A binding site built mostly from helices poses a problem of mixed chemistry: nonpolar side chains lie among charged and amide groups, and a binder must cover the former without leaving the latter stripped of water and partners. Here the target is a LemA family protein from Enterobacterales, and the binder is a nanobody. All structures and outcomes below are computed, and none is measured in an assay.

Target sequence: MVQERQKNNIIPNLEKVVEQYRQHEASLFEKITELRSSLKQLNTDNVDLKTLADTQAKTTMLLNGLYAVAENYPDLKASQVFNNLMAEITEQQENIGAAIRIFNQNVEAFNNGIEVFP

Starting binder: QVQLQESGGGLVQAGGSLRLSCAASGRTDSIRYMGWFRQAPGKEREFVATVGASFNLKVYADFVKGRFTLSRDNAKNMVYLQMNSLKPEDTAVYYCGAGRRRRISTKPSDYDYWGQGTQVTVSS

In silico complex, binder last:
Amino acid sequence: MVQERQKNNIIPNLEKVVEQYRQHEASLFEKITELRSSLKQLNTDNVDLKTLADTQAKTTMLLNGLYAVAENYPDLKASQVFNNLMAEITEQQENIGAAIRIFNQNVEAFNNGIEVFP
Amino acid sequence: QVQLQESGGGLVQAGGSLRLSCAASGRTDSIRYMGWFRQAPGKEREFVATVGASFNLKVYADFVKGRFTLSRDNAKNMVYLQMNSLKPEDTAVYYCGAGRRRRISTKPSDYDYWGQGTQVTVSS
Repeated sequence: MVQERQKNNIIPNLEKVVEQYRQHEASLFEKITELRSSLKQLNTDNVDLKTLADTQAKTTMLLNGLYAVAENYPDLKASQVFNNLMAEITEQQENIGAAIRIFNQNVEAFNNGIEVFP
Repeated sequence: QVQLQESGGGLVQAGGSLRLSCAASGRTDSIRYMGWFRQAPGKEREFVATVGASFNLKVYADFVKGRFTLSRDNAKNMVYLQMNSLKPEDTAVYYCGAGRRRRISTKPSDYDYWGQGTQVTVSS
């Protein structure tokens, strides 16, 4: 079992790490809920560009919220578990971007016809 | 060192189904994404599907849309490719690949480890 590669539990693990802040950081937990909902749609095999873009936006908003919250709580900012989760979420933001670029490459290749040969 | 082993290939009639498996072993903690590629005789290795780490993001080549389903069993270090509605043009050696870079990719050159391949033959 590869521990670092096994990242299916990002959202539950994040909730555990930030649970003590729930009463004062309701906006952060709204962002977690919104990303979780968007990820349900992303887990289908028929993912479209709108779903990718929505998930990218929600991931970005969560990351920005997490950075802002961490600046207010030195213990959270110093937490290795928290920082590892931030790195994992950042990696997924990059992967969503790559998927969007792949979708856009397919559209551009179709529009240019002559640049795509079988 | 990572080792990849494909299985599940074979001969099937057009319209049929096959399920390919890829088992990863060794130093699998370095793997960031895994994917399937295929190679028909005289052709270059062609992207089929990939899955990234967290969020379980899956990307498919346009030619397999709706017919193939990629899934992952992290507990077993396994990736599967369920292939339905197979066509003679799907005939190829199917390769499992694993990459260490942080971003998923459709380029074979971005995959650091490869299996030996499993033959899929679809008769008309």

Numbering is sequential along each chain rather than by an antibody scheme, and changes are always to the binder. At the start, its CDR2 loop lies against target I10, L39, L42 and I96, while CDR3 follows the helix bearing target E94, N95 and I102.

We want a binder at least as good as the starting design. Does the I31Q variant clear that bar?

Result: Yes, it is predicted to match it. In CDR1, I31 only grazes target R5, and glutamine finds no steady partner, so little seems at stake. A tie leaves the best design so far unchanged.

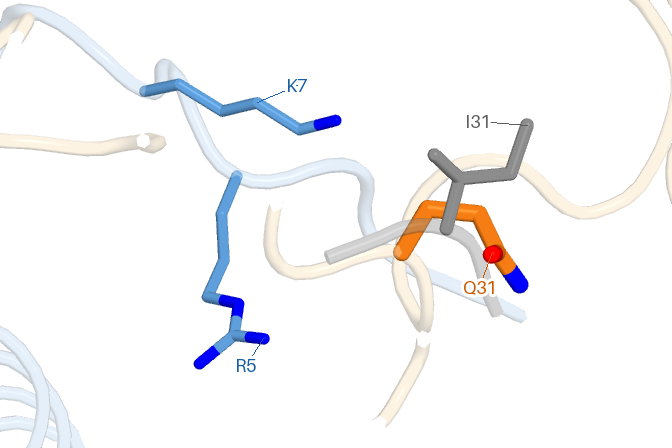
I31Q near target R5 and K7, with the old side chain gray, the new one orange and target residues blue. Dashes in these pictures mark polar contacts in a single prediction; the description keeps to bonds found in a majority of the models.

Is the variant with S54I and F55D a stronger binder than the starting design, or a weaker one?

Result: A far weaker one, by prediction. In CDR2, S54 hydrogen-bonds to the backbone of target K7, and F55 nestles among target I10, L39, Q92 and I96. The variant cannot be placed reliably; burying a charge and crowding position 54 are both plausible causes.

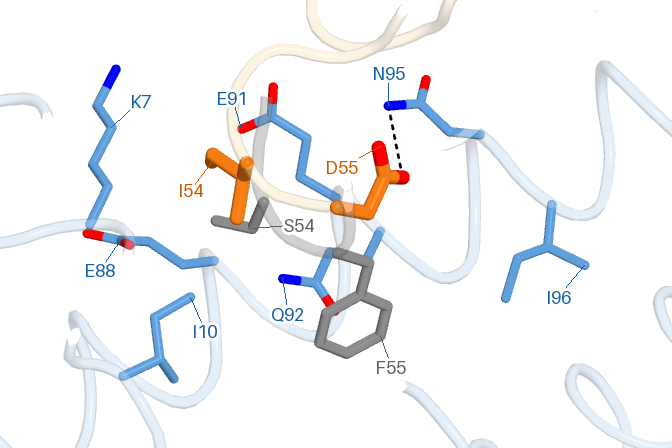
S54I and F55D with target K7, I10, Q92 and I96.

Are T28I and R103D together predicted to strengthen or weaken binding?

Result: They are predicted to weaken it greatly. T28 in CDR1 only brushes target R5, and R103 in CDR3 sits near the like charge of target R101. Reversing that charge looks attractive, but no dependable pose emerges, and the contacts do not explain the loss.

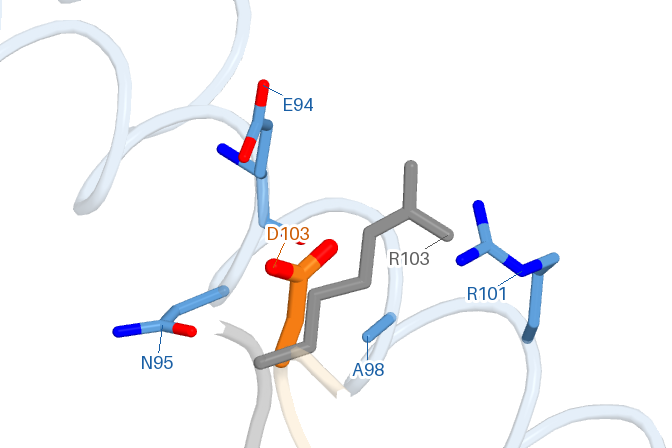
R103D with target E94, A98 and R101.

Is the variant with L57V, R102G and I104T an upgrade for binding?

Result: No, it is a predicted downgrade. L57 in CDR2 touches target L42, N95, I96 and A99, whereas valine reaches only L42. In CDR3, G102 gives up the salt bridge to target E94, and T104 keeps target N95 but loses A99. The pose also shifts. Smaller side chains probably cover the site less well, though no single change can be blamed.

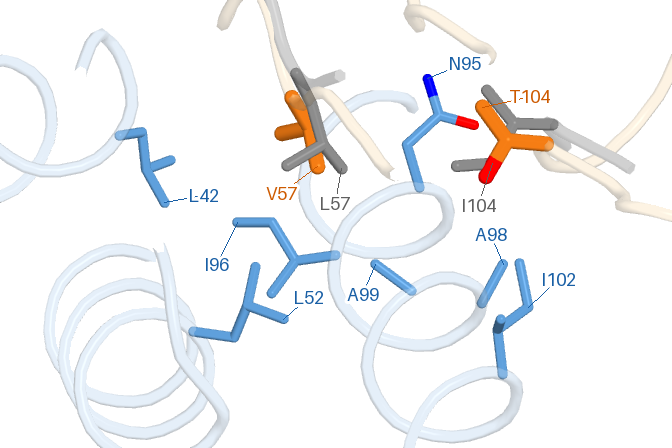
L57V and I104T with target L42, N95, I96 and A99.

Does the R102N variant gain or lose affinity?

Result: Neither; predicted affinity is about the same. Asparagine replaces the salt bridge to target E94 with a hydrogen bond and rests against target E91. A neutral polar group apparently suffices here.

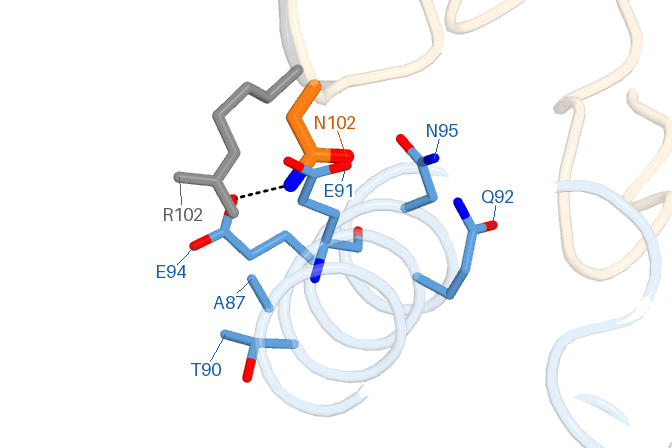
R102N with target E91, E94 and N95.

True or false: R32E makes the nanobody a weaker binder?

Result: False; its computed binding barely shifts. R32 in CDR1 skims target R5 and E91, while glutamate forms a salt bridge with that R5. Such a pairing may only repay the cost of taking its charges out of water.

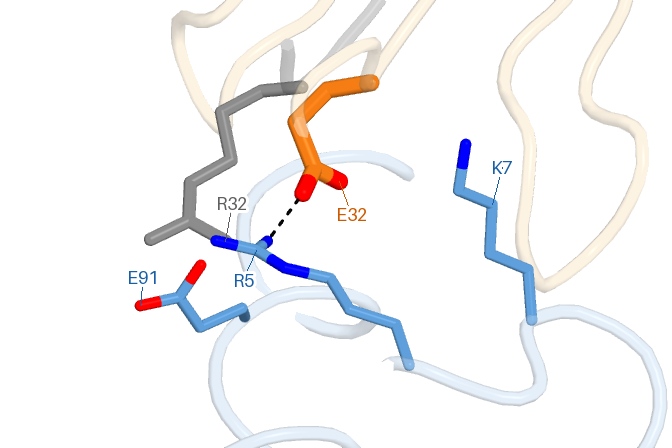
R32E with target R5, K7 and E91.

Does the variant with M34T, F55I and N56D at least equal the best design so far?

Result: No, it is predicted to fall short. M34 in CDR1 has no steady contact, and N56 in CDR2 only grazes target N8 and N43. Losing the well-packed F55 ring is a plausible cause, but the changes come together and the new pose is uncertain.

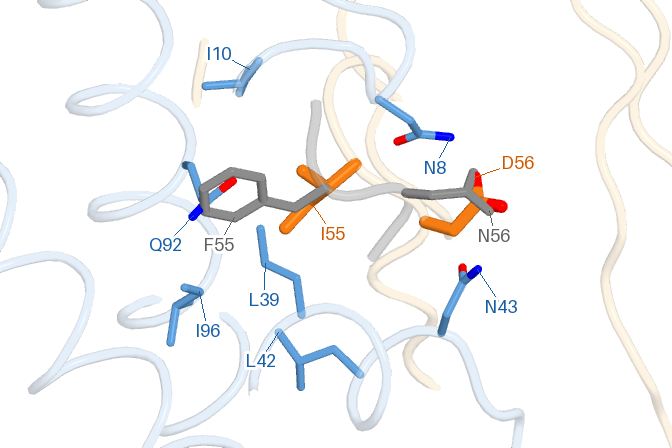
F55I and N56D with target N8, I10, L39 and N43.

Which better describes the variant with S54E and F55T: a stronger binder or a weaker one?

Result: A much weaker one in the prediction, with no trustworthy pose. A long, charged side chain replaces the serine beside target K7, and a small polar one replaces the ring against target I10 and L39. Either could suit this largely nonpolar patch poorly.

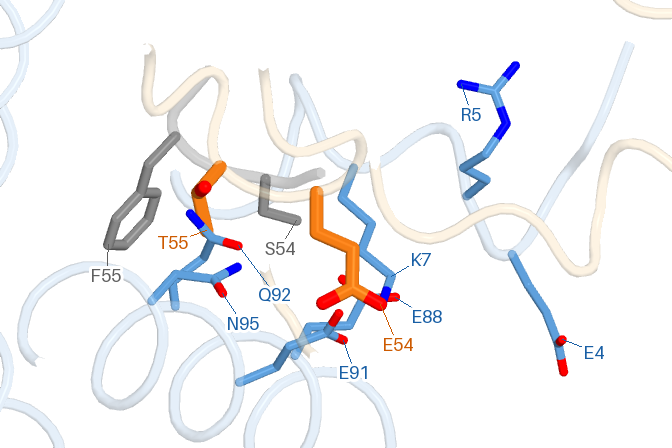
S54E and F55T laid onto the earlier design's pose, with target K7, E88, E91 and Q92.

Are M34R, A53V and I104V together predicted to strengthen or weaken binding?

Result: Neither; predicted binding stays about the same. Position 34 still has no steady partner, and position 53 in CDR2 still just brushes target N8. V104 loses packing against target N95 and A99 but keeps the backbone hydrogen bond to N95, which may make the trimming tolerable.

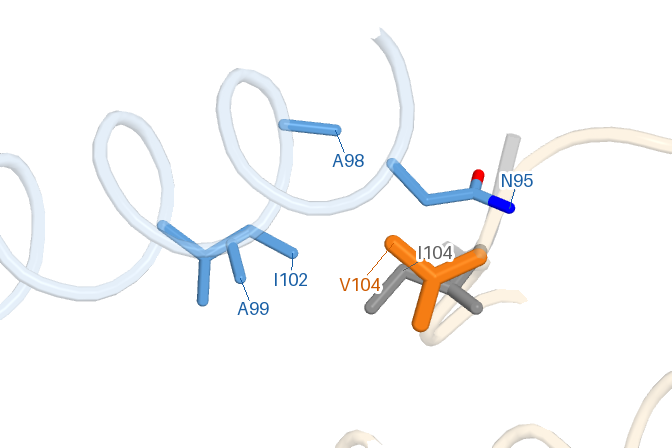
I104V with target N95, A98, A99 and I102.

Is the variant with N56D and T106N an upgrade over the best design so far, still the starting one?

Result: Yes, it is a predicted upgrade, and both changes carry forward. In CDR3, binder N106 keeps the contact with target I102 and adds a hydrogen bond to target Q105, while D56 only grazes target N43. Elsewhere, binder R103 gains packing and S54 and F55 lose some. The paired amides may help, but neither change is tested alone.

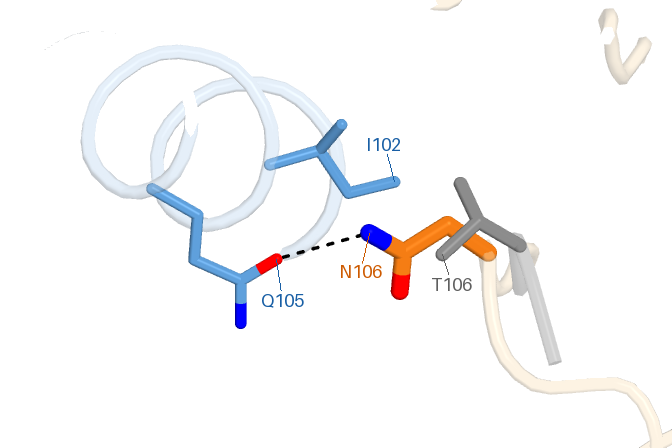
T106N with target I102 and Q105.

Does the variant with M34T, F55I and D56G gain or lose affinity against this new design?

Result: It loses predicted affinity. Positions 34 and 56 make little or no contact before or after. F55 touches target I10, L39 and Q92, but isoleucine keeps only Q92, suggesting that lost nonpolar packing contributes.

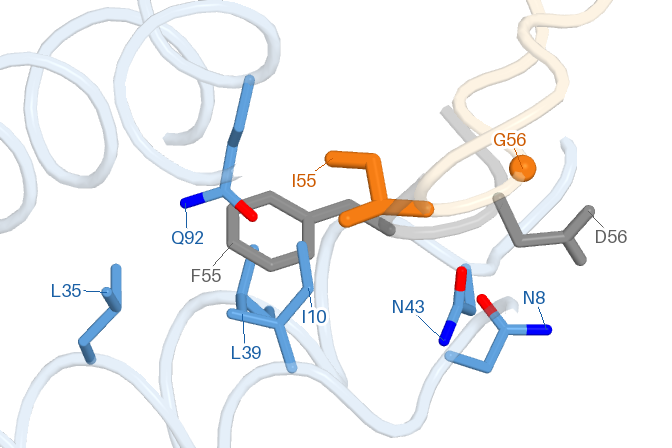
F55I and D56G with target I10, L39, N43 and Q92.

True or false: S54G weakens binding?

Result: False; modelled binding becomes stronger, and S54G is kept. By now S54 makes only glancing contacts, as does glycine. Its neighbor F55, however, regains target I96 and forms a backbone hydrogen bond to target Q92, while binder R32 settles against target E91. Removing the side chain probably lets the loop seat more snugly.

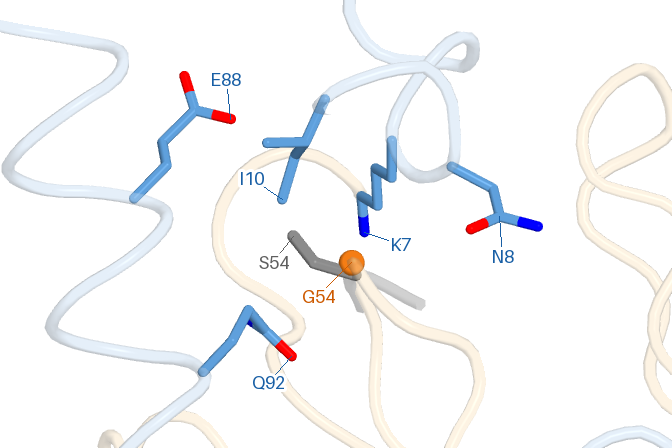
S54G with target K7, I10 and Q92.

With that design as the bar, does the variant with G52R, R102P and N106Y clear it?

Result: No, its predicted binding falls short. G52 in CDR2 has no steady contact, whereas arginine forms salt bridges with target E88 and E91. P102 loses the bridge to target E94 but touches E91 and N95, and Y106 meets target I102 and Q105. These contacts do not explain the decline; burying charges or stiffening CDR3 might cost more than they return.

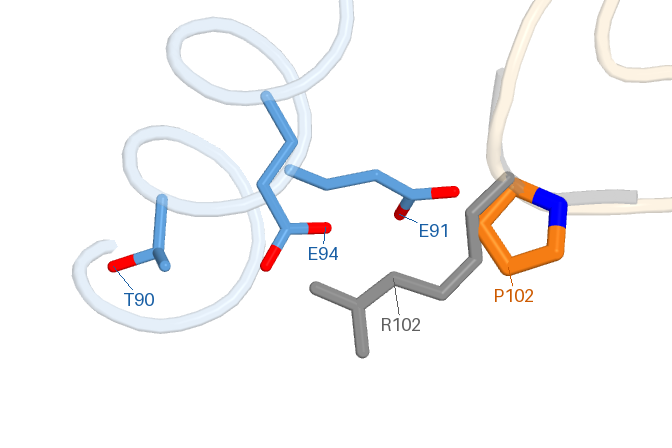
R102P with target T90, E91 and E94.

Is the G52V variant a stronger binder than the best design so far, or a weaker one?

Result: Neither; it is expected to bind equivalently. Valine adds packing against target N95 that glycine lacks, apparently too little to matter alone. The variant is set aside.

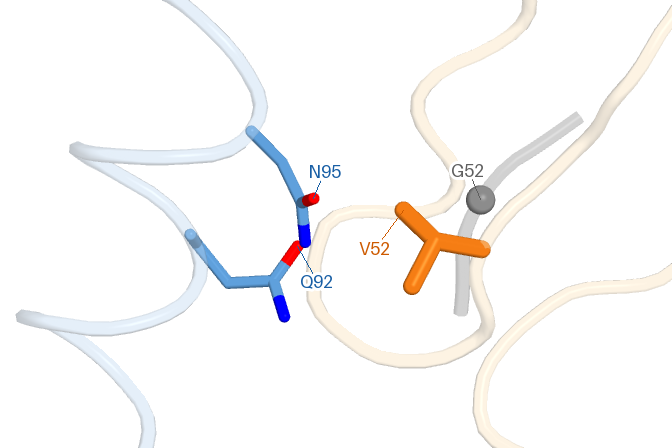
G52V with target Q92 and N95.

Is F55I alone predicted to strengthen or weaken binding?

Result: It is predicted to weaken it. Phenylalanine reaches target I10, L35, L39, Q92 and I96; isoleucine retains only L39 and Q92 and loses the backbone hydrogen bond. This isolates position 55 and suggests that being nonpolar is not enough without the ring's reach and shape.

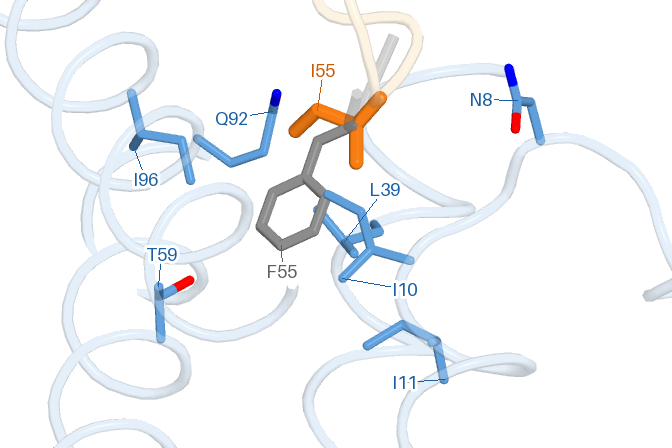
F55I with target I10, L39, Q92 and I96.

Is the variant with M34T, A53S and N106T an upgrade for binding?

Result: No, it is a predicted sideways move. S53 loses alanine's packing against target K7 but retains the backbone hydrogen bond to target Q92. Position 106 still touches target I102, and position 34 remains unengaged. The preserved contacts seem to be enough.

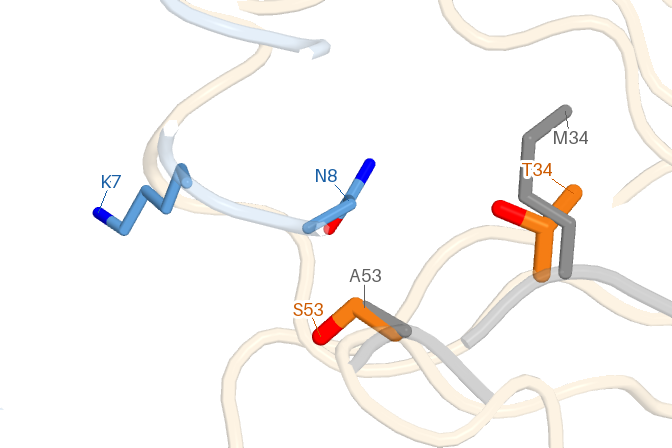
A53S and M34T with target K7 and N8.

Does the variant with G52V, I104F and N106T gain or lose affinity?

Result: It gains predicted affinity, and all three changes are kept. F104 gives up the backbone hydrogen bond to target N95 but extends its packing from target N95 and A99 to A98 and I102. V52 meets target N95, T106 only brushes target I102, and binder G54 gains a hydrogen bond to target K7, backbone to backbone. The target's small alanines plausibly leave room for a ring. Although G52V alone is neutral, I104F is never isolated, so the gain belongs to the combination.

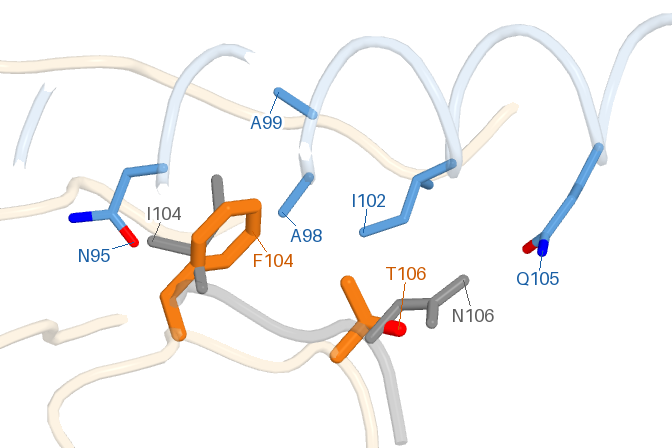
I104F and N106T with target N95, A98, A99 and I102.

This variant is the best overall, and is predicted to bind far better than the start. It carries G52V, S54G, N56D and I104F, with position 106 back at threonine.

Final binder: QVQLQESGGGLVQAGGSLRLSCAASGRTDSIRYMGWFRQAPGKEREFVATVVAGFDLKVYADFVKGRFTLSRDNAKNMVYLQMNSLKPEDTAVYYCGAGRRRRFSTKPSDYDYWGQGTQVTVSS

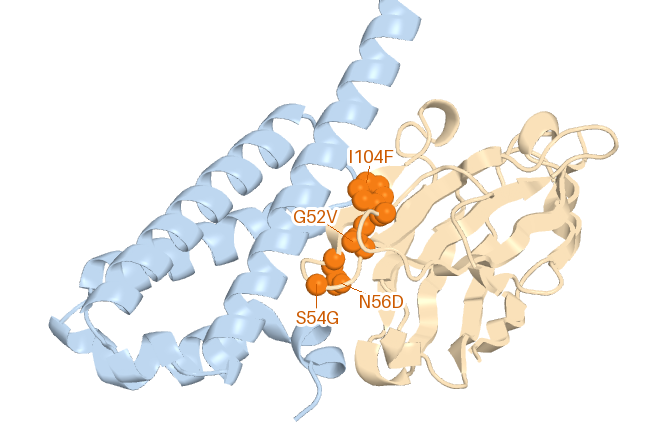
The final complex, with the target pale blue, the binder pale orange and side chains that differ from the start as orange spheres.

For this target, the predictions favor nonpolar packing from both CDR2 and CDR3. The clearest preferences are an aromatic ring at binder position 55, against target I10, I11, L35, L39 and I96, and glycine beside it at 54. With support only from combined changes, they also favor leucine at 57, reaching target L42 and A99, and phenylalanine at 104, across target A98, A99 and I102.

The surroundings are more forgiving: position 102 can meet target E94 with arginine or asparagine, 32 accepts either charge, 52 takes glycine or valine, and 106 takes threonine or asparagine. The predictions argue against shrinking F55 and, less certainly, against bulk at 54, trimming 57, 102 and 104 together, or pairing R103D with T28I. Added salt bridges bring no predicted gain in the variants that make them, so close fit appears the better guide here.